# A nanobody on the helical face of a DivIVA domain-containing protein

The surface this nanobody covered was mostly helix, with acidic side chains surrounding a nonpolar patch and a lysine and an arginine close by. It belonged to a DivIVA domain-containing protein from Candidatus Moranbacteria bacterium, and the sequence may be just one domain of it.

Target: MMTYDIDPNRSFEQNIFFEVKRRAHEQGVTDLNEYLDLVTEVIAEKLDDGVLTKHDDLTQLRSDLEHRFSELGDVTDEY

Starting nanobody: QVQLQESGGGLVQAGGSLRLSCTASGRTIGILSMGWFRQAPGKEREFVATVGWRSGSTDYADSVKGRFTISRDNAKNTVYLQMNSLKPEDTAVYYCAAGVLNLDSPDNFDVYWGQGTQVTVSS

Predicted complex (target, then binder):
Amino acid sequence: MMTYDIDPNRSFEQNIFFEVKRRAHEQGVTDLNEYLDLVTEVIAEKLDDGVLTKHDDLTQLRSDLEHRFSELGDVTDEY
Amino acid sequence: QVQLQESGGGLVQAGGSLRLSCTASGRTIGILSMGWFRQAPGKEREFVATVGWRSGSTDYADSVKGRFTISRDNAKNTVYLQMNSLKPEDTAVYYCAAGVLNLDSPDNFDVYWGQGTQVTVSS
Repeated sequence: MMTYDIDPNRSFEQNIFFEVKRRAHEQGVTDLNEYLDLVTEVIAEKLDDGVLTKHDDLTQLRSDLEHRFSELGDVTDEY
Repeated sequence: QVQLQESGGGLVQAGGSLRLSCTASGRTIGILSMGWFRQAPGKEREFVATVGWRSGSTDYADSVKGRFTISRDNAKNTVYLQMNSLKPEDTAVYYCAAGVLNLDSPDNFDVYWGQGTQVTVSS
């Protein structure tokens, strides 16, 4: 079994990253600060939906997603 | 980071109605909820109503249920409080509040407050 399938944080991270990348593409976001704003927005939505809670390590999740900023650089390859 | 501006307060006779508005500006991206608190002279600030920003889910203090209605317009970053059947005991300064996700803060959450708007209900 892959580590990603067992680690709930990685499952949430992947879902959040895909949503952030999609929004970044639609809005033409290429700046780190704008990317982190999208990350904040998506995490807020997941908290509101109950998918994430205050007891999740949101600081670590934000840090992990920040490190993936470089993966936005080639939006055409994602298609 | 978030600024809240209330409006709509004033003087009204008992049994009357008022509608309060609160508009959020600045870095509104992390808003989770907005709501209203009030503080009468010599009393502690008390909860009045709240609305979940995405869910639209509402909650009310027992003292206002059935008389006050909170609603939101997400496109305008604005929350409203419709106050009907007002009583003299509703006299207070009404404060807008926003619960905001802030991933750079130690506990990831901040609360922002407006400056308040006076509501006075006369007999």

Every structure and outcome here was computed, by comparing predicted interfaces, and none was measured. Numbering runs sequentially along each chain and follows no antibody scheme.

Let's get our bearings. The binder's CDR1 lay along the target helix from D37 to L47, CDR2 met target E45 and D48, and CDR3 reached from target T40 across to K54, L58 and R62. Each trial changed the best design so far, which I'll call the working design, and was compared with it.

## Trial 1: N108D

Binder N108, in CDR3, rested against target L58 and hydrogen-bonded to T59. Introduced into the binder, N108D lowered the predicted affinity. No reliable pose emerged, so I can only suggest that a negative charge was a poor substitute for the neutral amide.

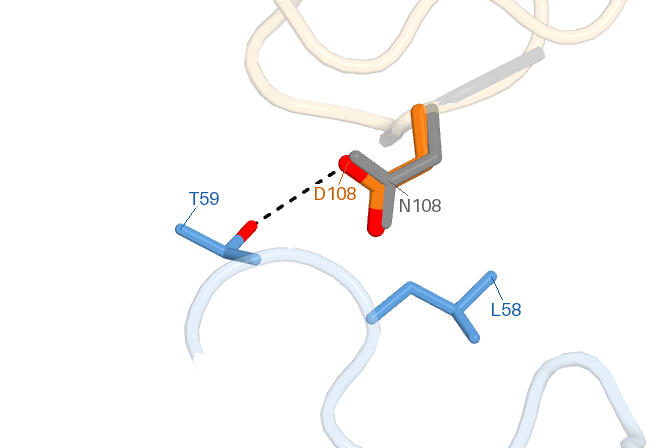
N108D beside target L58 and T59, with the old side chain gray, the new one orange and target residues blue. In every panel, a dashed line is a polar contact in that particular model; a bond that most other predictions lack is treated as absent in the text.

## Trial 2: I29T+F109H

In CDR1, I29 touched target D37, T40 and E41, while F109 in CDR3 touched target L47, K54 and L58. With both replaced, predicted affinity worsened. The complex could not be modelled with confidence. Making two nonpolar contacts more polar may have hurt, but neither change could be singled out.

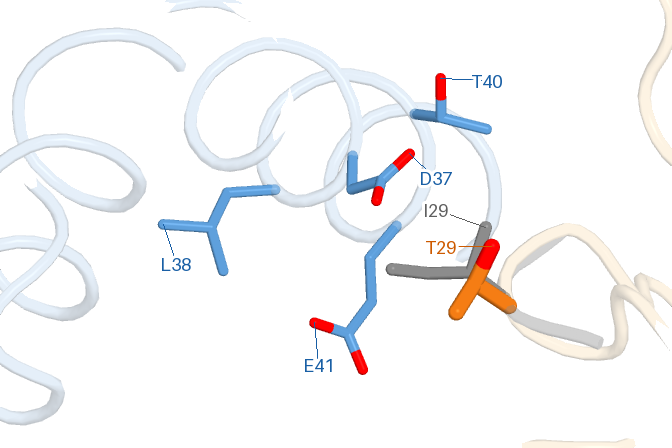
I29T with target D37, L38, T40 and E41.

## Trial 3: R27P+L103F

R27 in CDR1 formed a salt bridge with target D37, and L103 in CDR3 lay against target T40 and R62. Honestly, the R27P+L103F mutant looked like a wash in the prediction, and it was not kept.

The phenylalanine added target I43 and L58, plus a backbone hydrogen bond to T59, and binder S55 bonded to target D48. But proline made no lasting contact, binder D104 lost its salt bridge to target R62, and binder L101 and F109 each lost some packing. Gains and losses may have cancelled.

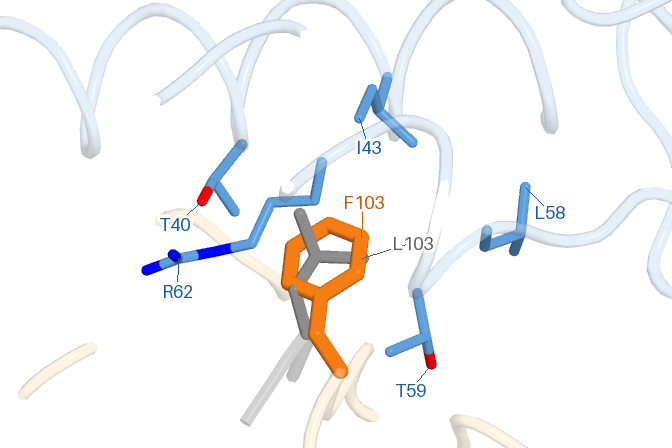
L103F among target T40, I43, L58, T59 and R62.

## Trial 4: I29F+R54Y

Aromatic rings replaced binder I29, which lay on target D37, T40 and E41, and CDR2's R54, which lay on target E45 and D48. I29F+R54Y was a loss for predicted binding. The pose was too uncertain to read, though extra bulk or the loss of a positive charge near acids could have been responsible.

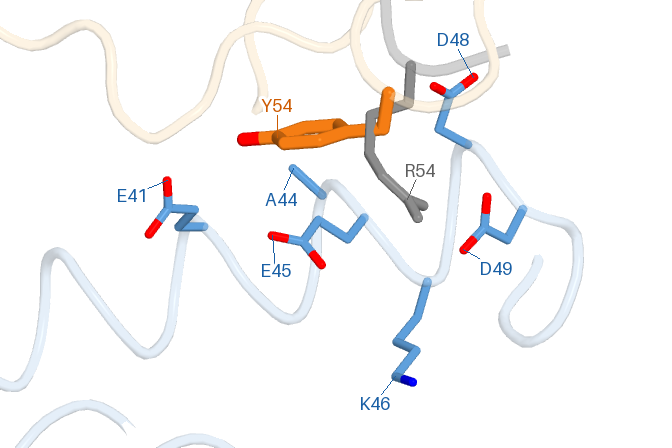
R54Y near target E41, A44, E45 and D48.

## Trial 5: L103V

Binder L103, the contact to target T40 and R62, became valine. The resulting nanobody had a compromised predicted affinity. It found no dependable pose; perhaps a shorter side chain, branched near the backbone, could not reach across this surface.

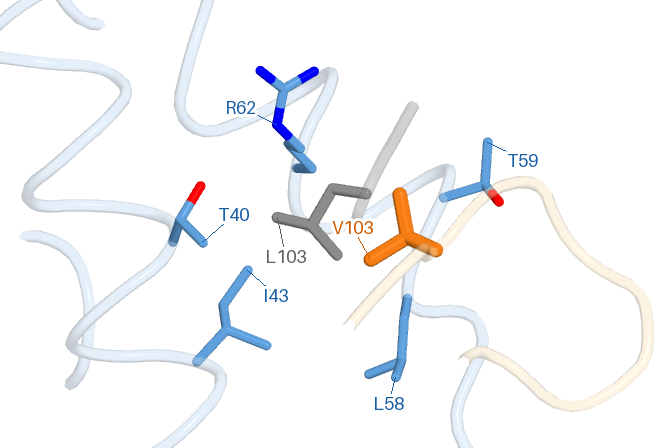
L103V with target T40, I43, L58, T59 and R62.

## Trial 6: L103F+D104E

Binder L103 touched target T40 and R62, and its neighbour D104 formed a salt bridge with that same arginine. With L103F+D104E, computed affinity was about maintained, and the starting sequence remained the working design.

Again the ring reached target I43 and L58. The glutamate held no stable contact, however, and binder L101 left target T40, which may have offset the new packing.

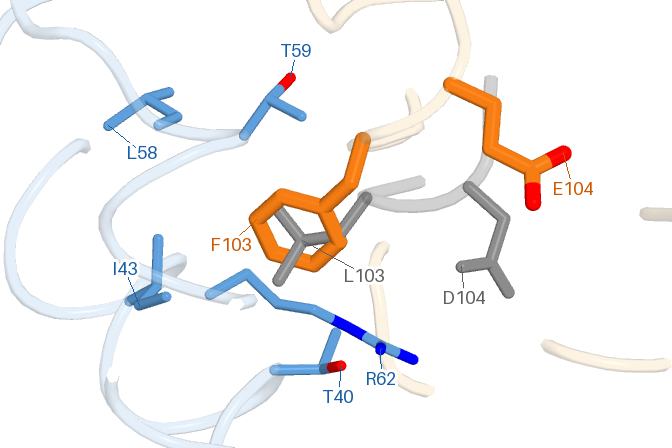
L103F+D104E with target T40, I43, L58, T59 and R62.

## Trial 7: L32I+L103F

L32 in CDR1 sat on target A44 and L47, and binder L103 on target T40 and R62. Frankly, the L32I+L103F mutant looked like a large improvement in predicted binding, and it became the working design.

Isoleucine kept both contacts and added target D48, while phenylalanine spanned target T40, I43, L58 and R62. In CDR2, the W53 backbone and S55 gained hydrogen bonds to target D48, although binder D104 lost its salt bridge. Broader packing and a better-held aspartate probably outweighed that loss, but this trial alone could not divide the credit.

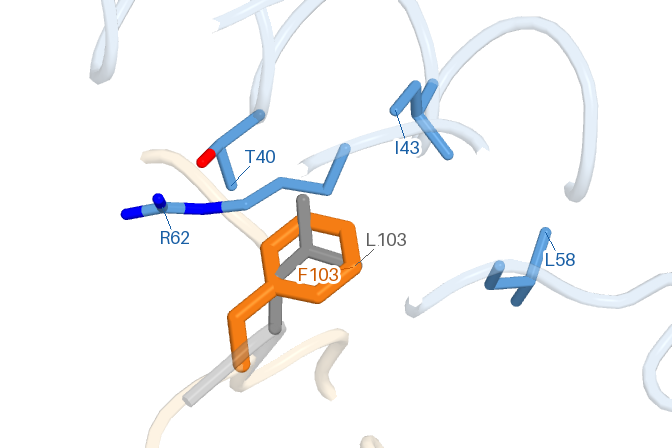
L103F against target T40, I43, L58 and R62.

## Trial 8: G52R+R54H

G52 in CDR2 only grazed target D48. Binder R54 now formed salt bridges with target E41 and E45, and a backbone hydrogen bond with D48. G52R+R54H was a large loss for modelled binding.

The new arginine leaned on target D48. Histidine kept the backbone bond but neither salt bridge, and binder I32 lost target L47 and D48. Crowding and lost charge pairing were both plausible causes.

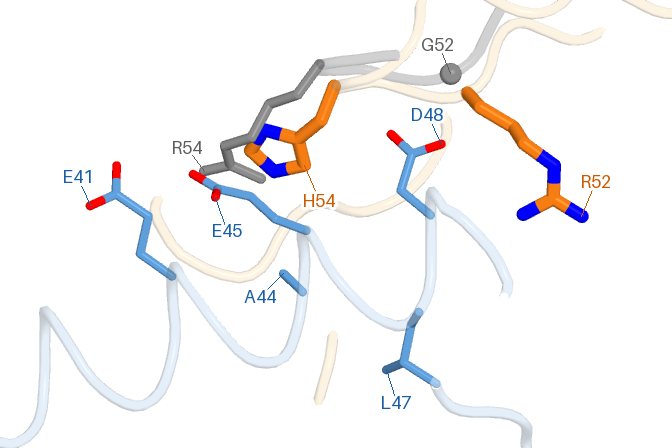
G52R+R54H with target E41, A44, E45, L47 and D48.

## Trial 9: G99D

G99 in CDR3 had no consistent contact with the target. Placed in the binder, G99D improved the predicted affinity, and it joined L32I+L103F in the working design.

The aspartate formed a salt bridge with K54, in a target loop, and binder I29 picked up target T40. The likely lesson was that even an acidic target can favor an added acid where it meets a positive charge.

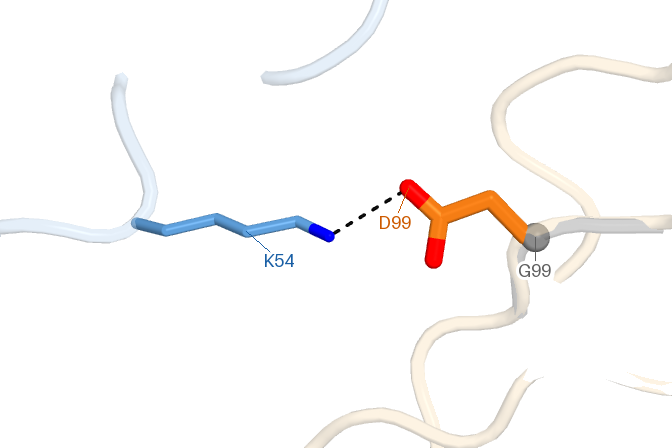
G99D beside target K54.

## Trial 10: F103L

Binder F103, covering target T40, I43, L58 and R62, went back to leucine. Computed affinity for the target worsened. Leucine touched only target R62, and although binder D104 regained its salt bridge, that apparently could not replace the ring's broad coverage.

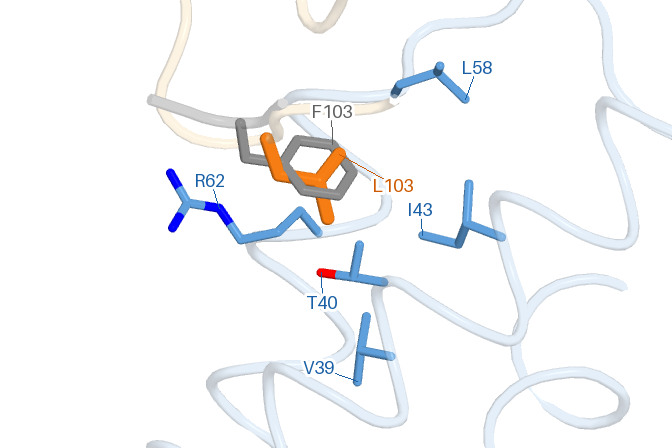
F103L with target V39, T40, I43, L58 and R62.

## Trial 11: G52Y

Tyrosine replaced binder G52, which had just brushed target D48. Honestly, this mutant looked like a long step backward in the prediction. The ring settled on D48 while binder I32 lost its contact there, suggesting that the added bulk disturbed a neighbour's fit.

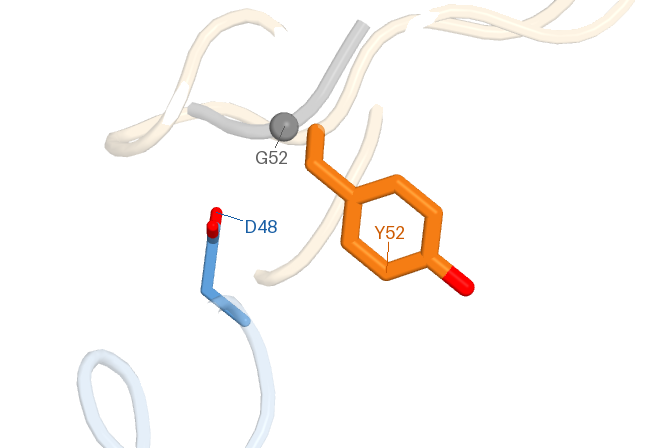
G52Y beside target D48.

## Trial 12: R54Y+F103L

Binder R54 paired with target E41 and E45, and binder F103 covered target T40, I43, L58 and R62. R54Y+F103L was a loss for expected binding.

Tyrosine lay along the helix without salt bridges, and leucine missed target I43 and L58, though binder D104 paired with target R62 again. Since F103L had hurt alone, the tyrosine's share remained unclear.

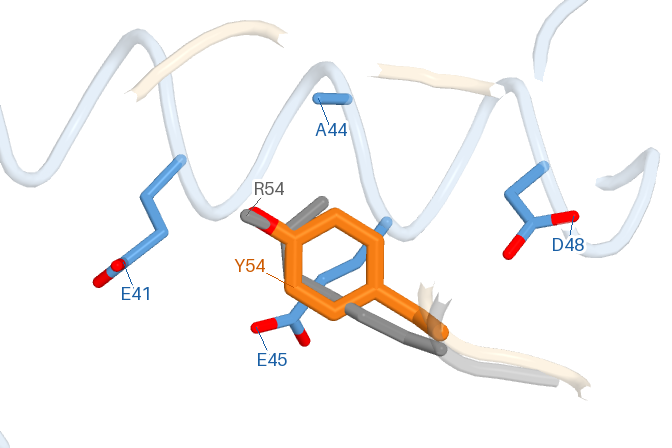
R54Y along target E41, A44, E45 and D48.

## Trial 13: F109V

Binder F109 lay against target L47, K54 and L58. Introducing F109V gave a lower predicted affinity. Valine made no persistent contact, and the bridge from binder D99 to target K54 disappeared, despite new contacts elsewhere in CDR3. The ring may have both covered the leucines and positioned the lysine.

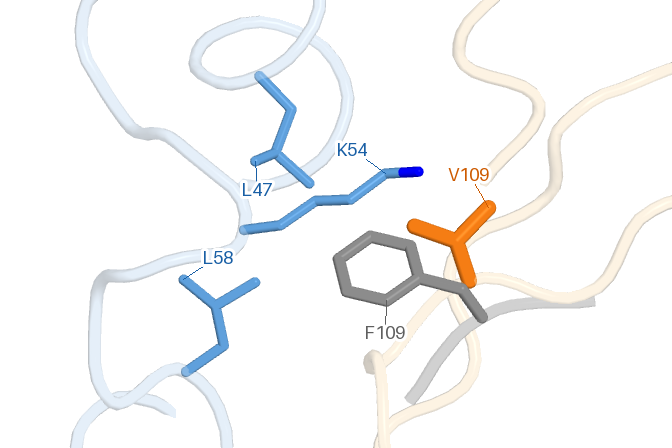
F109V with target L47, K54 and L58.

## Trial 14: G52R

Binder G52, scarcely in contact with target D48, became arginine, this time alone. Modelled affinity fell.

Arginine rested on target D48 and hydrogen-bonded to the backbone of L47. Meanwhile binder I32 lost target D48, binder I29 lost target T40, and binder R54 lost its bridge to target E41. As with tyrosine, a large side chain seemed to make contacts at its neighbours' expense.

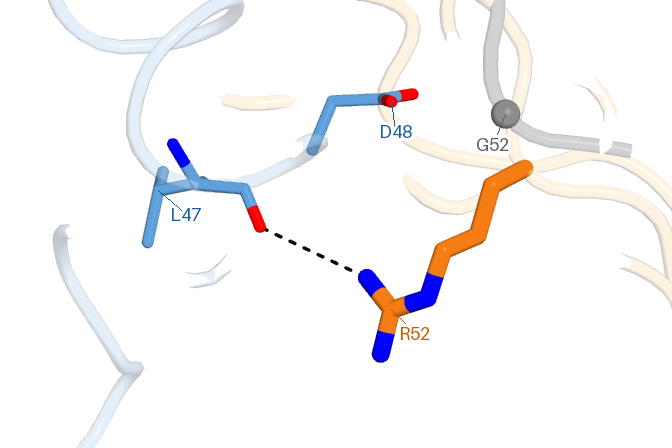
G52R beside target L47 and D48.

## Trial 15: F103I

Isoleucine replaced the binder's ring over target T40, I43, L58 and R62. The F103I mutant looked, frankly, far worse in predicted binding. It kept target T40 and R62 but lost I43 and L58. Branching near the backbone may have fitted poorly, although the contacts did not explain why it fared worse than leucine.

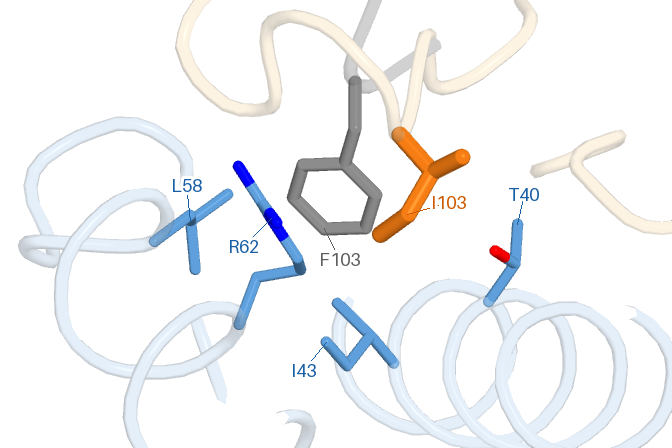
F103I with target T40, I43, L58 and R62.

## Trial 16: I32L

Binder I32, touching target A44, L47 and D48, returned to leucine. I32L was a large loss for predicted binding.

Leucine lost target D48, and so did the backbone of binder W53. Binder R54 traded its bridges to target E41 and E45 for one to D48. Notice that merely moving a methyl group did all this, which suggested that isoleucine's shape helped seat CDR2.

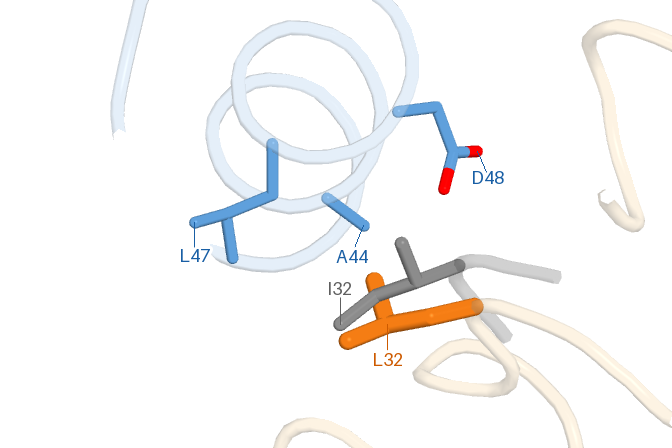
I32L with target A44, L47 and D48.

## Trial 17: F109Y

Binder F109, on target L47, K54 and L58, acquired a hydroxyl group. With F109Y in the binder, computed affinity was compromised. Tyrosine kept the same partners, and binder I29 slipped off target T40. Those contacts explained little; possibly the hydroxyl was costly to bury.

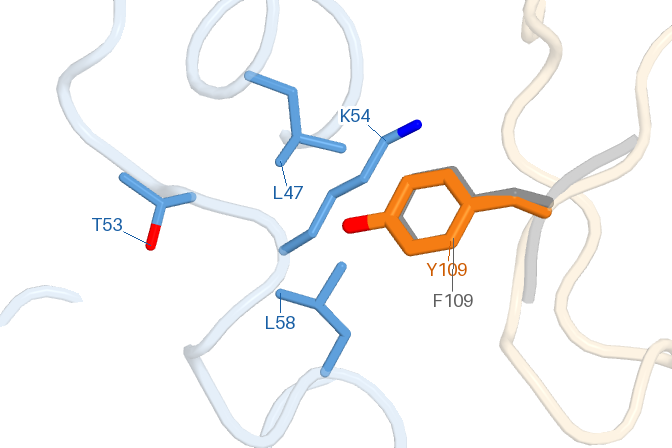
F109Y with target L47, T53, K54 and L58.

## Trial 18: I32Y

Next came tyrosine in place of binder I32, over target A44, L47 and D48. Predicted affinity worsened sharply. The ring touched only target L47, and binder R54 lost its bridge to target E41. It was probably too large for a space that suited isoleucine.

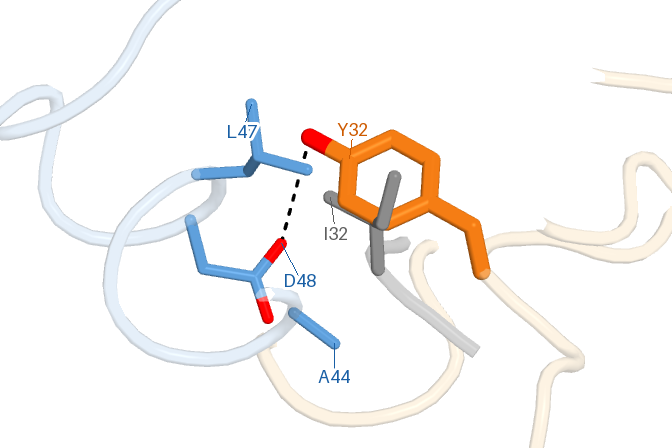
I32Y with target A44, L47 and D48.

## Trial 19: I31L+L101M

I31 in CDR1 only skimmed target A44, whereas L101 in CDR3 nestled among target T40, I43, A44 and L47. Honestly, the I31L+L101M mutant looked like a major setback in the prediction.

Binder L31 still skimmed A44, but methionine kept only target T40. That made position 101 the likelier cause, though neither change was tried alone.

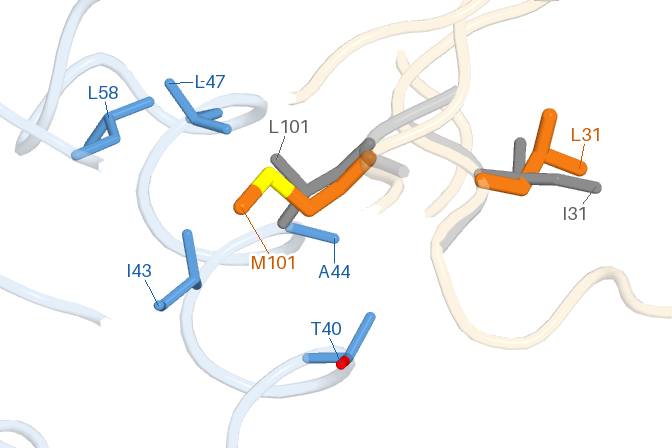
I31L+L101M with target T40, I43, A44, L47 and L58.

## L32I+G99D+L103F

The best design overall carried L32I+G99D+L103F. It was predicted to bind far better than the start, and its interface was modelled with confidence.

Final nanobody: QVQLQESGGGLVQAGGSLRLSCTASGRTIGIISMGWFRQAPGKEREFVATVGWRSGSTDYADSVKGRFTISRDNAKNTVYLQMNSLKPEDTAVYYCAADVLNFDSPDNFDVYWGQGTQVTVSS

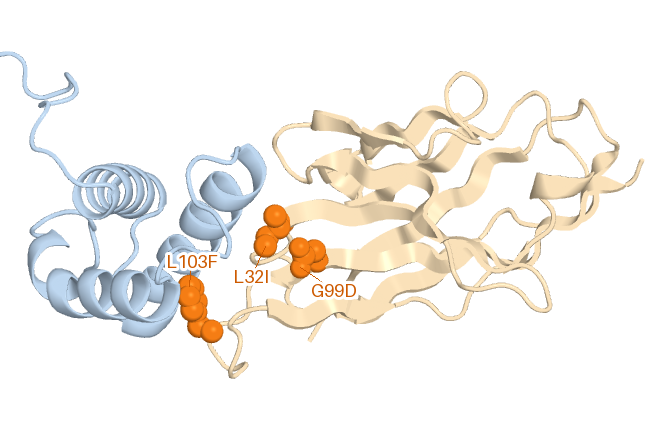
The whole final complex, with the target pale blue, the binder pale orange and the side chains of L32I+G99D+L103F as orange spheres.

So what did this target want? The predictions favored closely fitted nonpolar side chains on the binder: isoleucine at 32 over target A44 and L47, leucine at 101 along the same helix, phenylalanine at 103 reaching target I43 and L58, and phenylalanine at 109 against target L47, K54 and L58.

Around that core, they favored matched polar partners, with binder D99 facing target K54, binder R54 facing target E41 and E45, and CDR2 hydrogen bonds gathered on target D48. Binder N108 was best left on target T59. Binder R27 and I29 stayed by target D37, although, like R54 and L101, they were only ever changed in pairs.

The predictions argued against bulky replacements for glycine 52, leucine or tyrosine at 32, smaller aliphatic side chains at 103, aspartate at 108, and a smaller or more polar side chain at 109.